# Edits to a nanobody directed at 7,8-dihydroneopterin aldolase

The starting design was a 126-residue nanobody (VHH) that could not be placed reliably on its target, 7,8-dihydroneopterin aldolase from Gammaproteobacteria. All structures and binding outcomes described here were computed rather than measured.

Target sequence: MDKLQIAGLRVSAVIGVHAWERQLRQPLLIDLSLEMDATAAAASDQIDDALDYGAVARRVTELIETSSFQLIETLAESIASTVLDEFAPASITVKIDKPGAVPRAQGVSIEIKRS

Starting nanobody: QVQLQESGGGLVQPGSSLRLSCAASGFTFDDYHMHWVRQAPGKGPEWVSIIYANIDMTNYATSVKGRFSISRDNPSKTLYLQMNSLRPEDSAVYYCARDKTPFGYPSPDDDGMAYRGQGTQVTVSS

Structure prediction before any mutation:
């Protein structure tokens, strides 16, 4: 199964449990990996046969920017279910990195895979 | 003993700038995110800004974004708030506050902050 990857997508979201976090957007880094079959697009060289990674990125960005989840786990699950439902890849891996969430670490991340 | 001492407030006209300072002692300043919070008469506390301890990142309340700038000097254990283009609605007592991380597990009703000083009054009036 082929993989299409969108790496380092920078999106701002309302995320976290603290009162100050509920009133602002924090930067997140998002990595997406979609398992799919690229054979038809490669054979035809036609954009209509390709998975539209621009549309995936736009849809995921919109979802994140309008969300207000407390947990990065919940946001990751919402992204995965949306991409599976609307783009129908064979599977989706979502990684969310929340910079600075622990002062002695560069950040905290969650990675999930759904199919 | 954690101590935070705010200073630099005053009475100014609309459009003016002020720089607030917060001197910190009694804890490892470098390890904590730091916040500014303000409280106007008759209102509850309003979060203003955060500066992160471990990464080069800051965030601001929508009401002050683009006008206020938070900074820190870890060697002198001092937090700053540069306030530009001040408006009458910015009038408040300003407090610095230490983030509870790395040692607290957050809960839904936790504001995420501990300890604040006595505050410094900022009054913006024509």
């Amino acid at each position: 199964m082929d993989k299409l990857q969108i790496a380092g997508l920078r999106v701002s979201a309302v995320i976290g449990v603290h009162a100050w976090e509920r009133q602002l957007r924090q930067p997140l880094l998002i990595d997406l990996s979609l398992e799919m079959d690229a054979t038809a697009a490669a054979a035809s060289d036609q954009i209509d046969d390709a998975l539209d990674y621009g549309a995936v990125a736009r849809r995921v960005t919109e979802l994140i920017e309008t969300s207000s989840f407390q947990l990065i786990e919940t946001l990751a699950e919402s992204i995965a279910s949306t991409v599976l439902d609307e783009f129908a890849p064979a599977s989706i891996t979502v990684k969310i990195d929340k910079p600075g969430a622990v002062p002695r670490a560069q950040g905290v991340s969650i990675e999930i895979k759904r199919s | 003993q954690v101590q935070l001492q705010e200073s630099g407030g005053g009475l100014v006209q609309p459009g003016s700038s002020l720089r607030l300072s917060c001197a910190a002692s009694g804890f490892t300043f470098d390890d904590y995110h730091m916040h500014w919070v303000r409280q106007a008469p008759g209102k509850g506390p309003e979060w203003v800004s955060i500066i992160y301890a471990n990464i080069d990142m800051t965030n601001y309340a929508t009401s002050v974004k683009g006008r206020f700038s938070i900074s820190r000097d870890n060697p002198s254990k001092t937090l700053y708030l540069q306030m530009n283009s001040l408006r009458p609605e910015d009038s408040a007592v300003y407090y610095c506050a230490r983030d509870k991380t790395p040692f607290g597990y957050p809960s839904p009703d936790d504001d995420g902050m501990a300890y604040r000083g006595q505050g410094t009054q900022v009054t913006v009036s024509s």

Residues are numbered sequentially along each chain, not by an antibody scheme. Each round edited the best design so far, called the parent.

Round 1. When H33Q/P108F was introduced into the starting design, predicted binding declined. The edits replaced a CDR1 imidazole with a flexible amide and a CDR3 proline with a bulky aromatic residue. Neither design had a dependable pose, so contacts could not explain the decline, and the edits were dropped.

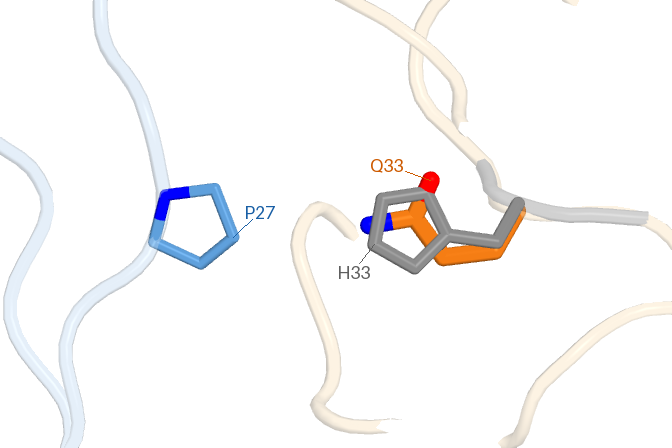
H33Q near target Pro27, with the old binder laid onto the new pose, the old side chain in gray, the new one in orange and the target in blue. The close-ups each come from a single predicted structure, whose polar contacts are dashed; some don't hold up in repeat predictions, and the text doesn't count them.

Round 2. The D31G/D110G variant probably bound worse, according to the prediction. It lost a negative charge from each of CDR1 and CDR3, and glycine may have loosened both loops. Its position on the target remained uncertain, and the parent was kept.

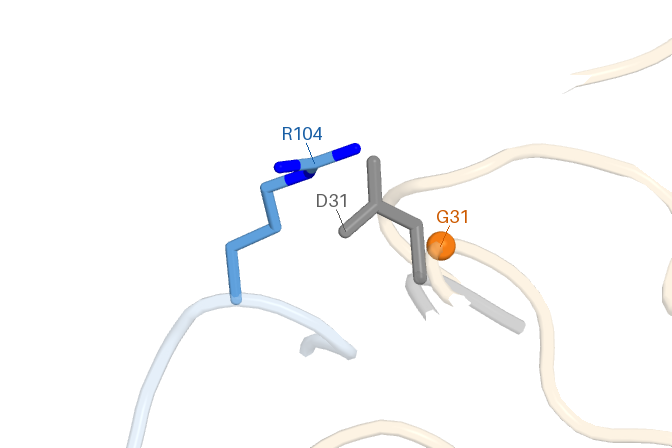
D31G shown with target Arg104.

Round 3. The Y52N variant was predicted to bind less tightly than the parent and was discarded. No reliable pose emerged, but this single edit suggested that CDR2 position 52 was better served by a large aromatic ring than by a small amide.

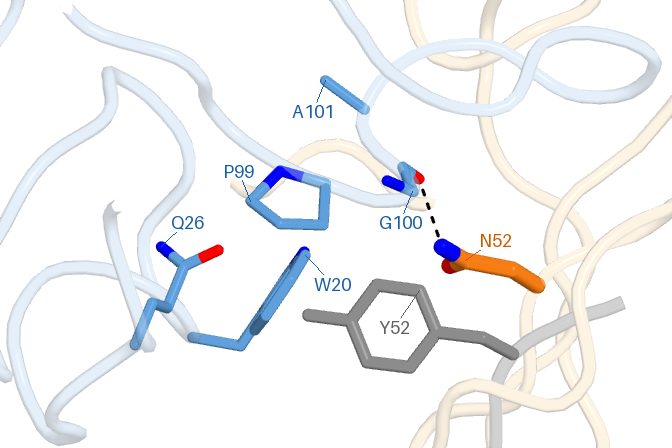
Y52N with target Trp20, Gln26, Pro99, Gly100 and Ala101.

Round 4. The I50F/Y52H variant was compared with the parent, and its computed binding was judged worse. Within CDR2, it enlarged a hydrophobic side chain and replaced the tyrosine with a smaller, more polar ring. The placement was again too uncertain to supply a reason, and the starting design remained the parent.

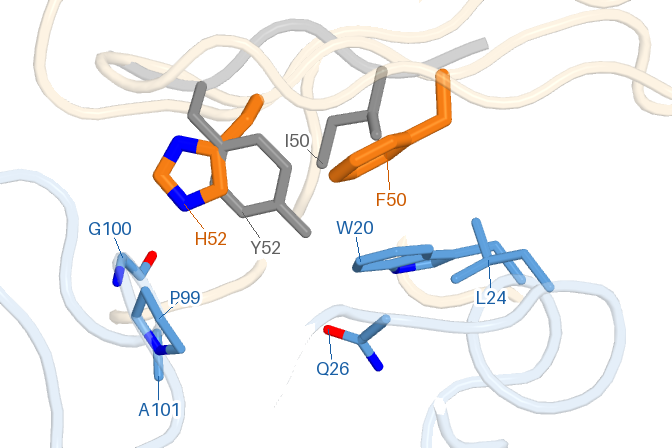
I50F/Y52H with target Trp20, Leu24, Gln26 and Pro99 to Ala101.

Round 5. The modelled complex with the D99E variant was far tighter than the parent's. The nanobody now took up a defined pose, in which Glu99 of CDR3 just grazed target Trp20 and Pro103. Glutamate kept the charge and added one methylene, so extra reach may have helped, although such light contacts did not account for so large a gain. This variant became the parent.

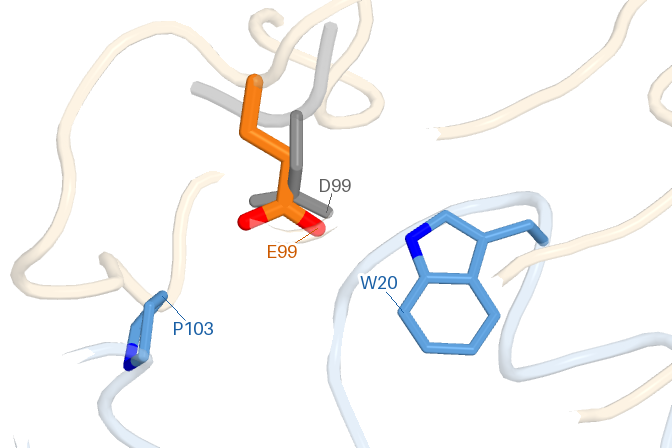
D99E beside target Trp20 and Pro103.

Round 6. When H33N/P102D was introduced, predicted binding weakened. Binder Asn33 preserved the hydrogen bond from His33 to the backbone of target Gly100, but not the ring's packing on target Gly100 and Pro103. In CDR3, Pro102 had rested against target Arg104 and shared a backbone hydrogen bond with it, whereas Asp102 only brushed target His18. Binder Ala53, Asn54 and Phe103 also lost contacts with target Pro103 or Arg104. Loosening the hold on this loop probably outweighed a new contact between binder Met113 and target Trp20, and the pair was dropped.

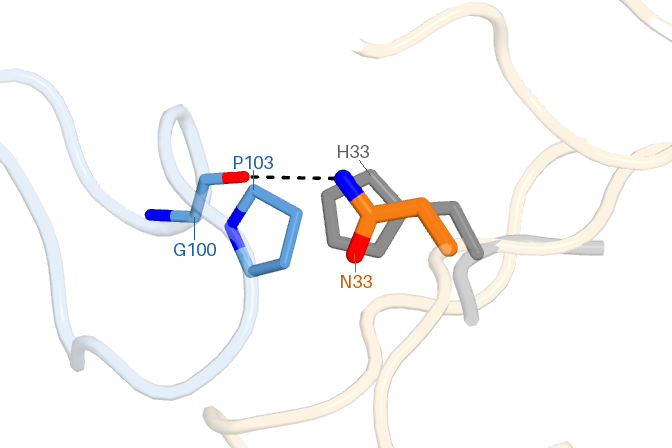
H33N with target Gly100 and Pro103.

Round 7. The Y105D/P106Y variant was expected to bind better. Binder residue 105 hydrogen-bonded to target His18 through its backbone with either side chain. Next to it in CDR3, Tyr106 packed against target Val17, which Pro106 had scarcely reached. Covering this hydrophobic loop residue was a plausible source of the gain, although the edits were not separated and binder Ile55 lost its contact with target Gly100. Both were carried forward.

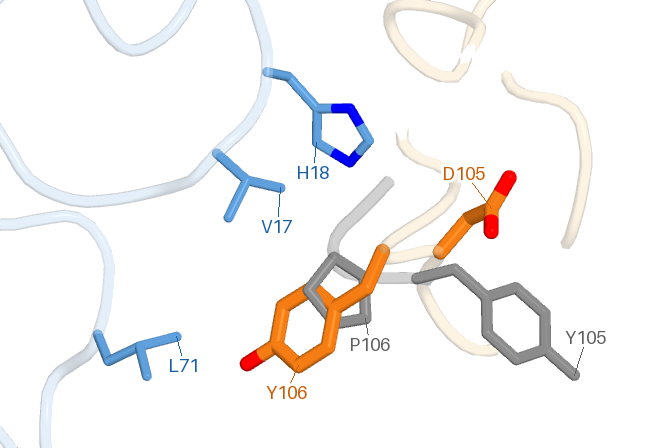
Y105D/P106Y with target Val17, His18 and Leu71.

Round 8. The H35R/E99R variant was predicted to bind far less tightly than the parent. Binder His35 had lain against target Trp20, with binder Glu99 close by, and after the edits the pose was no longer defined. Two long, positively charged side chains may have crowded the indole and repelled each other. The parent was retained.

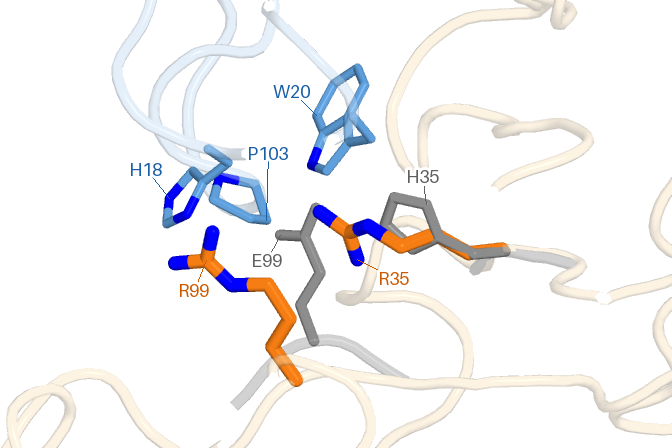
H35R/E99R, with the variant laid onto the earlier design's pose, near target His18, Trp20 and Pro103.

Round 9. Set against the parent, the M57Y variant was judged worse in predicted binding. In CDR2, Met57 had packed on target Pro27 and Pro99; Tyr57 kept only the former and added a hydrogen bond to the backbone of target Arg25. Binder Asn54 and Asp105 gained packing, but binder His33, Ala53 and Asn54 lost contacts with target Gly100, Pro103 and Gln106, respectively. In this parent the exchange appeared unfavorable, and the edit was not kept.

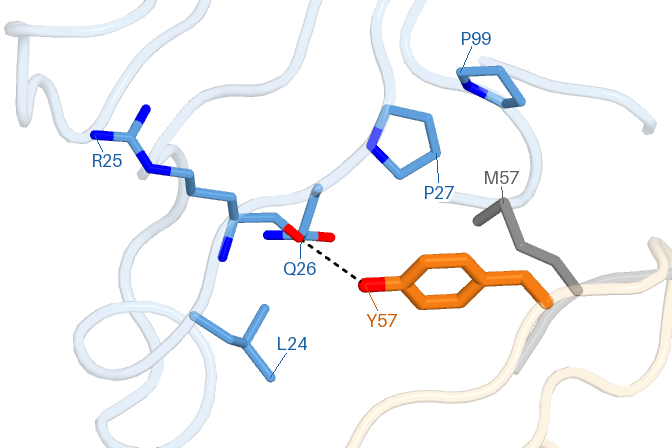
M57Y with target Leu24 to Pro27 and Pro99.

Round 10. The computed complex with the H35F/F103Y variant was tighter than the parent's. Binder Phe35 lay against target Trp20 as histidine had, but offered a less polar surface. In CDR3, Tyr103 retained the packing on target Arg104 and added a hydrogen bond, presumably through its hydroxyl. Binder framework residue Trp47 gained contacts with target Ala19 and Gln23, while binder Tyr52 lost a hydrogen bond to target Gln26 and binder Asn59 lost its packing on target Leu24. Either edit could have contributed, and both were kept.

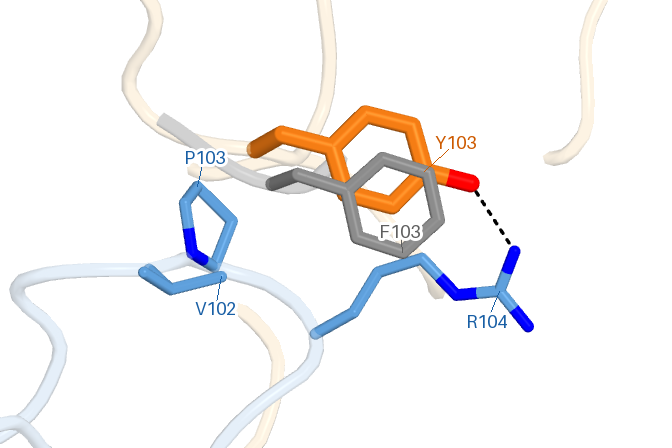
F103Y with target Val102, Pro103 and Arg104.

Round 11. When H33V/I55L was introduced, predicted binding fell sharply. Binder Val33 still met target Pro103 but lost the histidine's hydrogen bond and packing with target Gly100. Binder Leu55 touched target Pro99 and Gln106 just as isoleucine had. CDR3 also lost contacts with target Arg104 and His18. Valine has no side-chain donor for a backbone carbonyl, which made position 33 the likelier cause, though it was not isolated. Neither edit was retained.

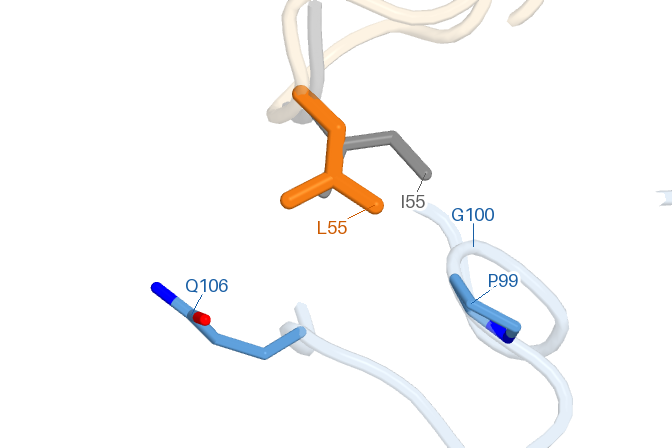
I55L with target Pro99, Gly100 and Gln106.

Round 12. The S107T/M113L variant probably bound about as well as the parent, as modelled. Neither CDR3 position made lasting contact with the target before or after these conservative edits, and the parent stayed unchanged.

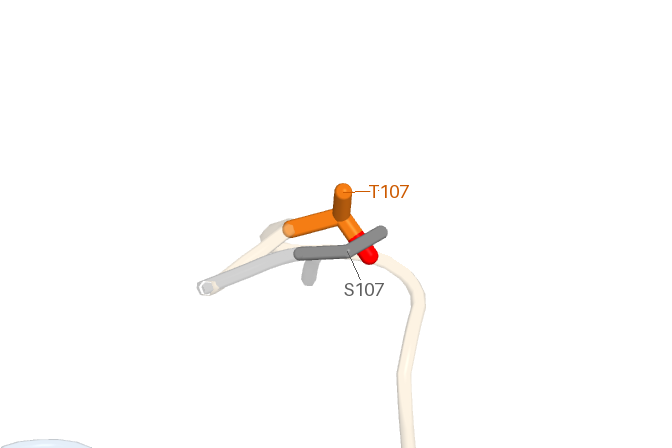
S107T, with no target residue close enough to be drawn.

Round 13. The M113L variant was predicted to bind about as tightly as the parent. Neither methionine nor leucine consistently engaged the target, in keeping with the previous round, and the edit was not adopted.

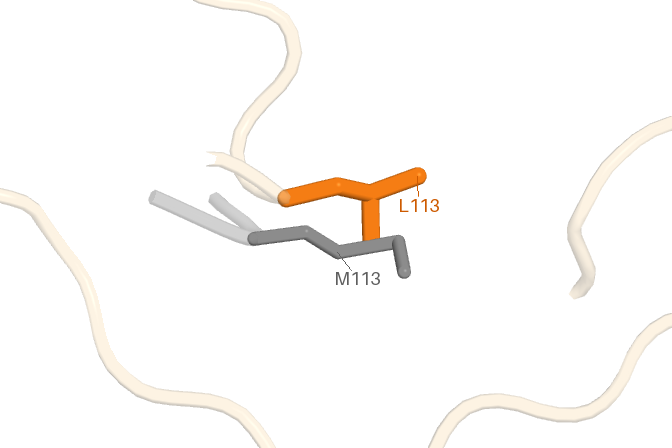
M113L, with no target residue near enough to show.

Round 14. The F35M/M57Y/T58S variant was compared with the parent, and its predicted binding was judged better. Binder Met35 stayed against target Trp20, binder Tyr57 kept contact with target Pro27 but not Pro99, and binder position 58 had no steady contact in either form. Binder His33 and Tyr52 now also packed on target Trp20, and Tyr52 regained its hydrogen bond to target Gln26, while some contacts with target Gly100 and Pro103 were lost. Flexible methionine may have let the neighboring rings close around the indole. Because M57Y alone had fared worse in round 9, the gain probably depended on its companion edits or on the changed parent. All three were carried forward.

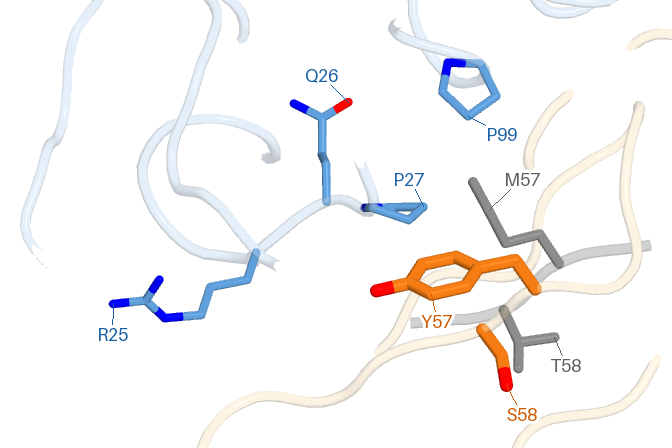
M57Y/T58S with target Arg25, Gln26, Pro27 and Pro99.

Round 15. The modelled complex with the H33N/D105Y variant was far weaker than the parent's. Binder His33 had packed on target Trp20 and Pro103 and hydrogen-bonded to the backbone of target Gly100, whereas Asn33 merely grazed Gly100. Binder position 105 only brushed target His18 in either form, and binder Asp31 and Tyr52 lost packing contacts. The pattern pointed to the loss of the imidazole as the likelier cause, and the edits were dropped.

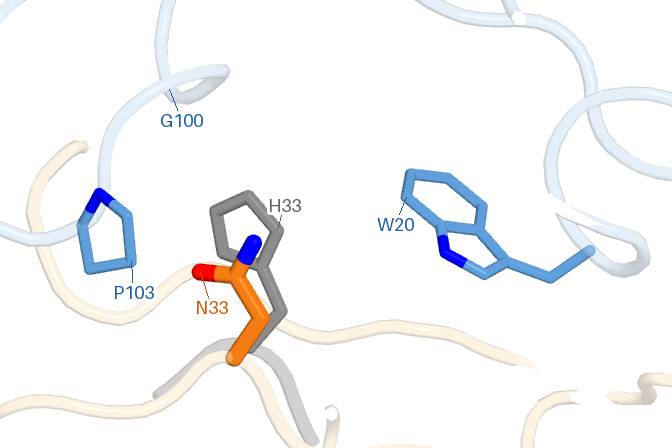
H33N with target Trp20, Gly100 and Pro103.

Round 16. When D31Y/E99L was introduced, predicted binding declined. Binder Tyr31 still lay against target Arg104, but a hydrogen bond replaced the aspartate's salt bridge. Binder Leu99 kept the packing on target Trp20 without the hydrogen bonds that Glu99 by now made to target His18 and Trp20. Binder Tyr106 also lost contact with target Val17. Added hydrophobic surface apparently did not make up for the two carboxylates, and the parent was kept.

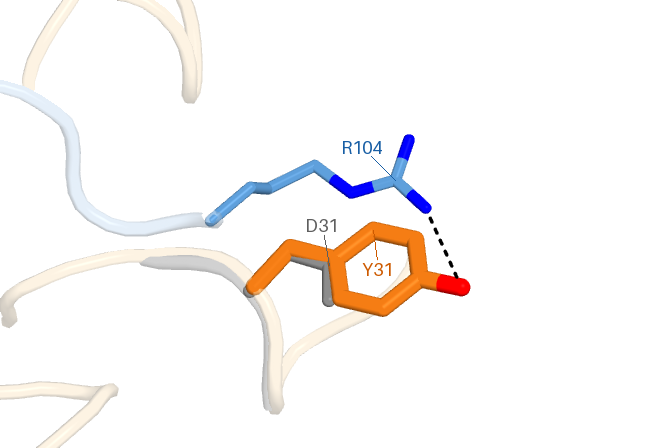
D31Y beside target Arg104.

Round 17. The Y52L/D105G variant was expected to bind worse. Binder Leu52 retained contact with target Pro27 but lost the tyrosine's packing on target Trp20 and Gly100 and its hydrogen bond to target Gln26. Binder Gly105 gained a backbone hydrogen bond to target His18, while its neighbors Gly104 and Tyr106 lost contacts with that residue. New contacts from binder Tyr57 to target Ser12 and Gln26, and from binder Tyr106 to target Leu71, seemingly did not compensate. The edits were discarded.

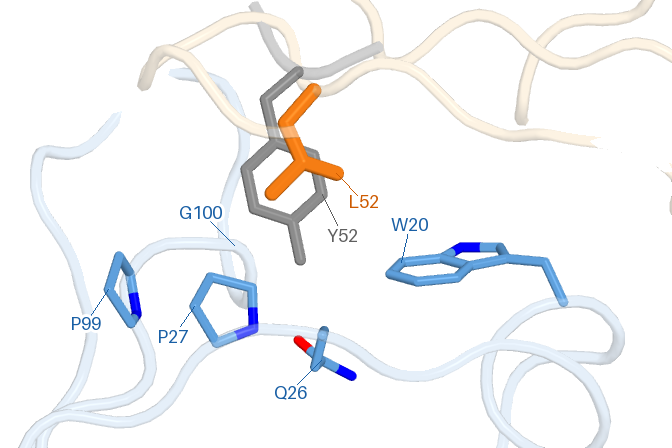
Y52L with target Trp20, Gln26, Pro27, Pro99 and Gly100.

The best design overall came from round 14 and differed from the start by H35M/M57Y/T58S/D99E/F103Y/Y105D/P106Y. It was predicted to bind far better than the starting nanobody, with a confidently modelled interface.

Final nanobody: QVQLQESGGGLVQPGSSLRLSCAASGFTFDDYHMMWVRQAPGKGPEWVSIIYANIDYSNYATSVKGRFSISRDNPSKTLYLQMNSLRPEDSAVYYCAREKTPYGDYSPDDDGMAYRGQGTQVTVSS

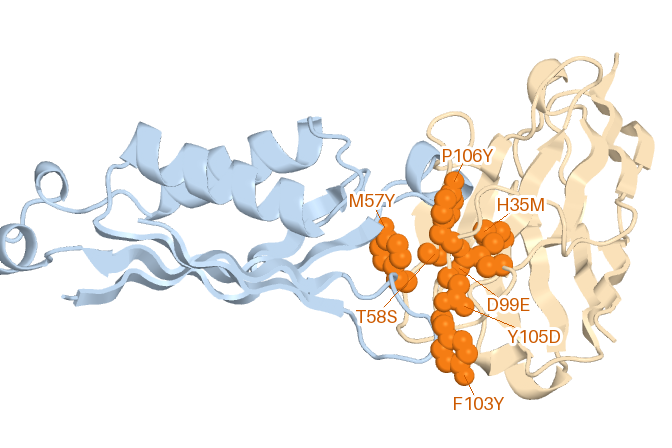
The whole final complex, with the target in pale blue, the binder in pale orange and the side chains that differ from the start as orange spheres.

Taken together, the predictions favored a binder that surrounded the target's helical Trp20 and held its loop from Pro99 to Ala105. Glutamate at binder position 99 had the clearest support: it gave a large gain by itself and ultimately hydrogen-bonded to target His18 and Trp20. Around that tryptophan, the preferred binder residues were histidine at 33 and tyrosine at 52, both rings able to pack and hydrogen-bond, and a nonpolar residue such as methionine or phenylalanine at 35, backed by Trp47 and Ile50.

At target Arg104, the predictions favored binder Asp31 for a salt bridge, Pro102 for packing and a backbone hydrogen bond, and Tyr103 as an aromatic hydrogen-bond partner. An aromatic residue at binder position 106 suited target Val17 and His18. Most of these preferences were inferred from combined edits. Tyrosine at binder position 57 depended on context, and conservative edits at 107 and 113 made little difference. The predictions argued against replacing binder His33 or Tyr52 with smaller side chains, removing the carboxylates at 31 and 99, or placing arginines together at 35 and 99 beside target Trp20.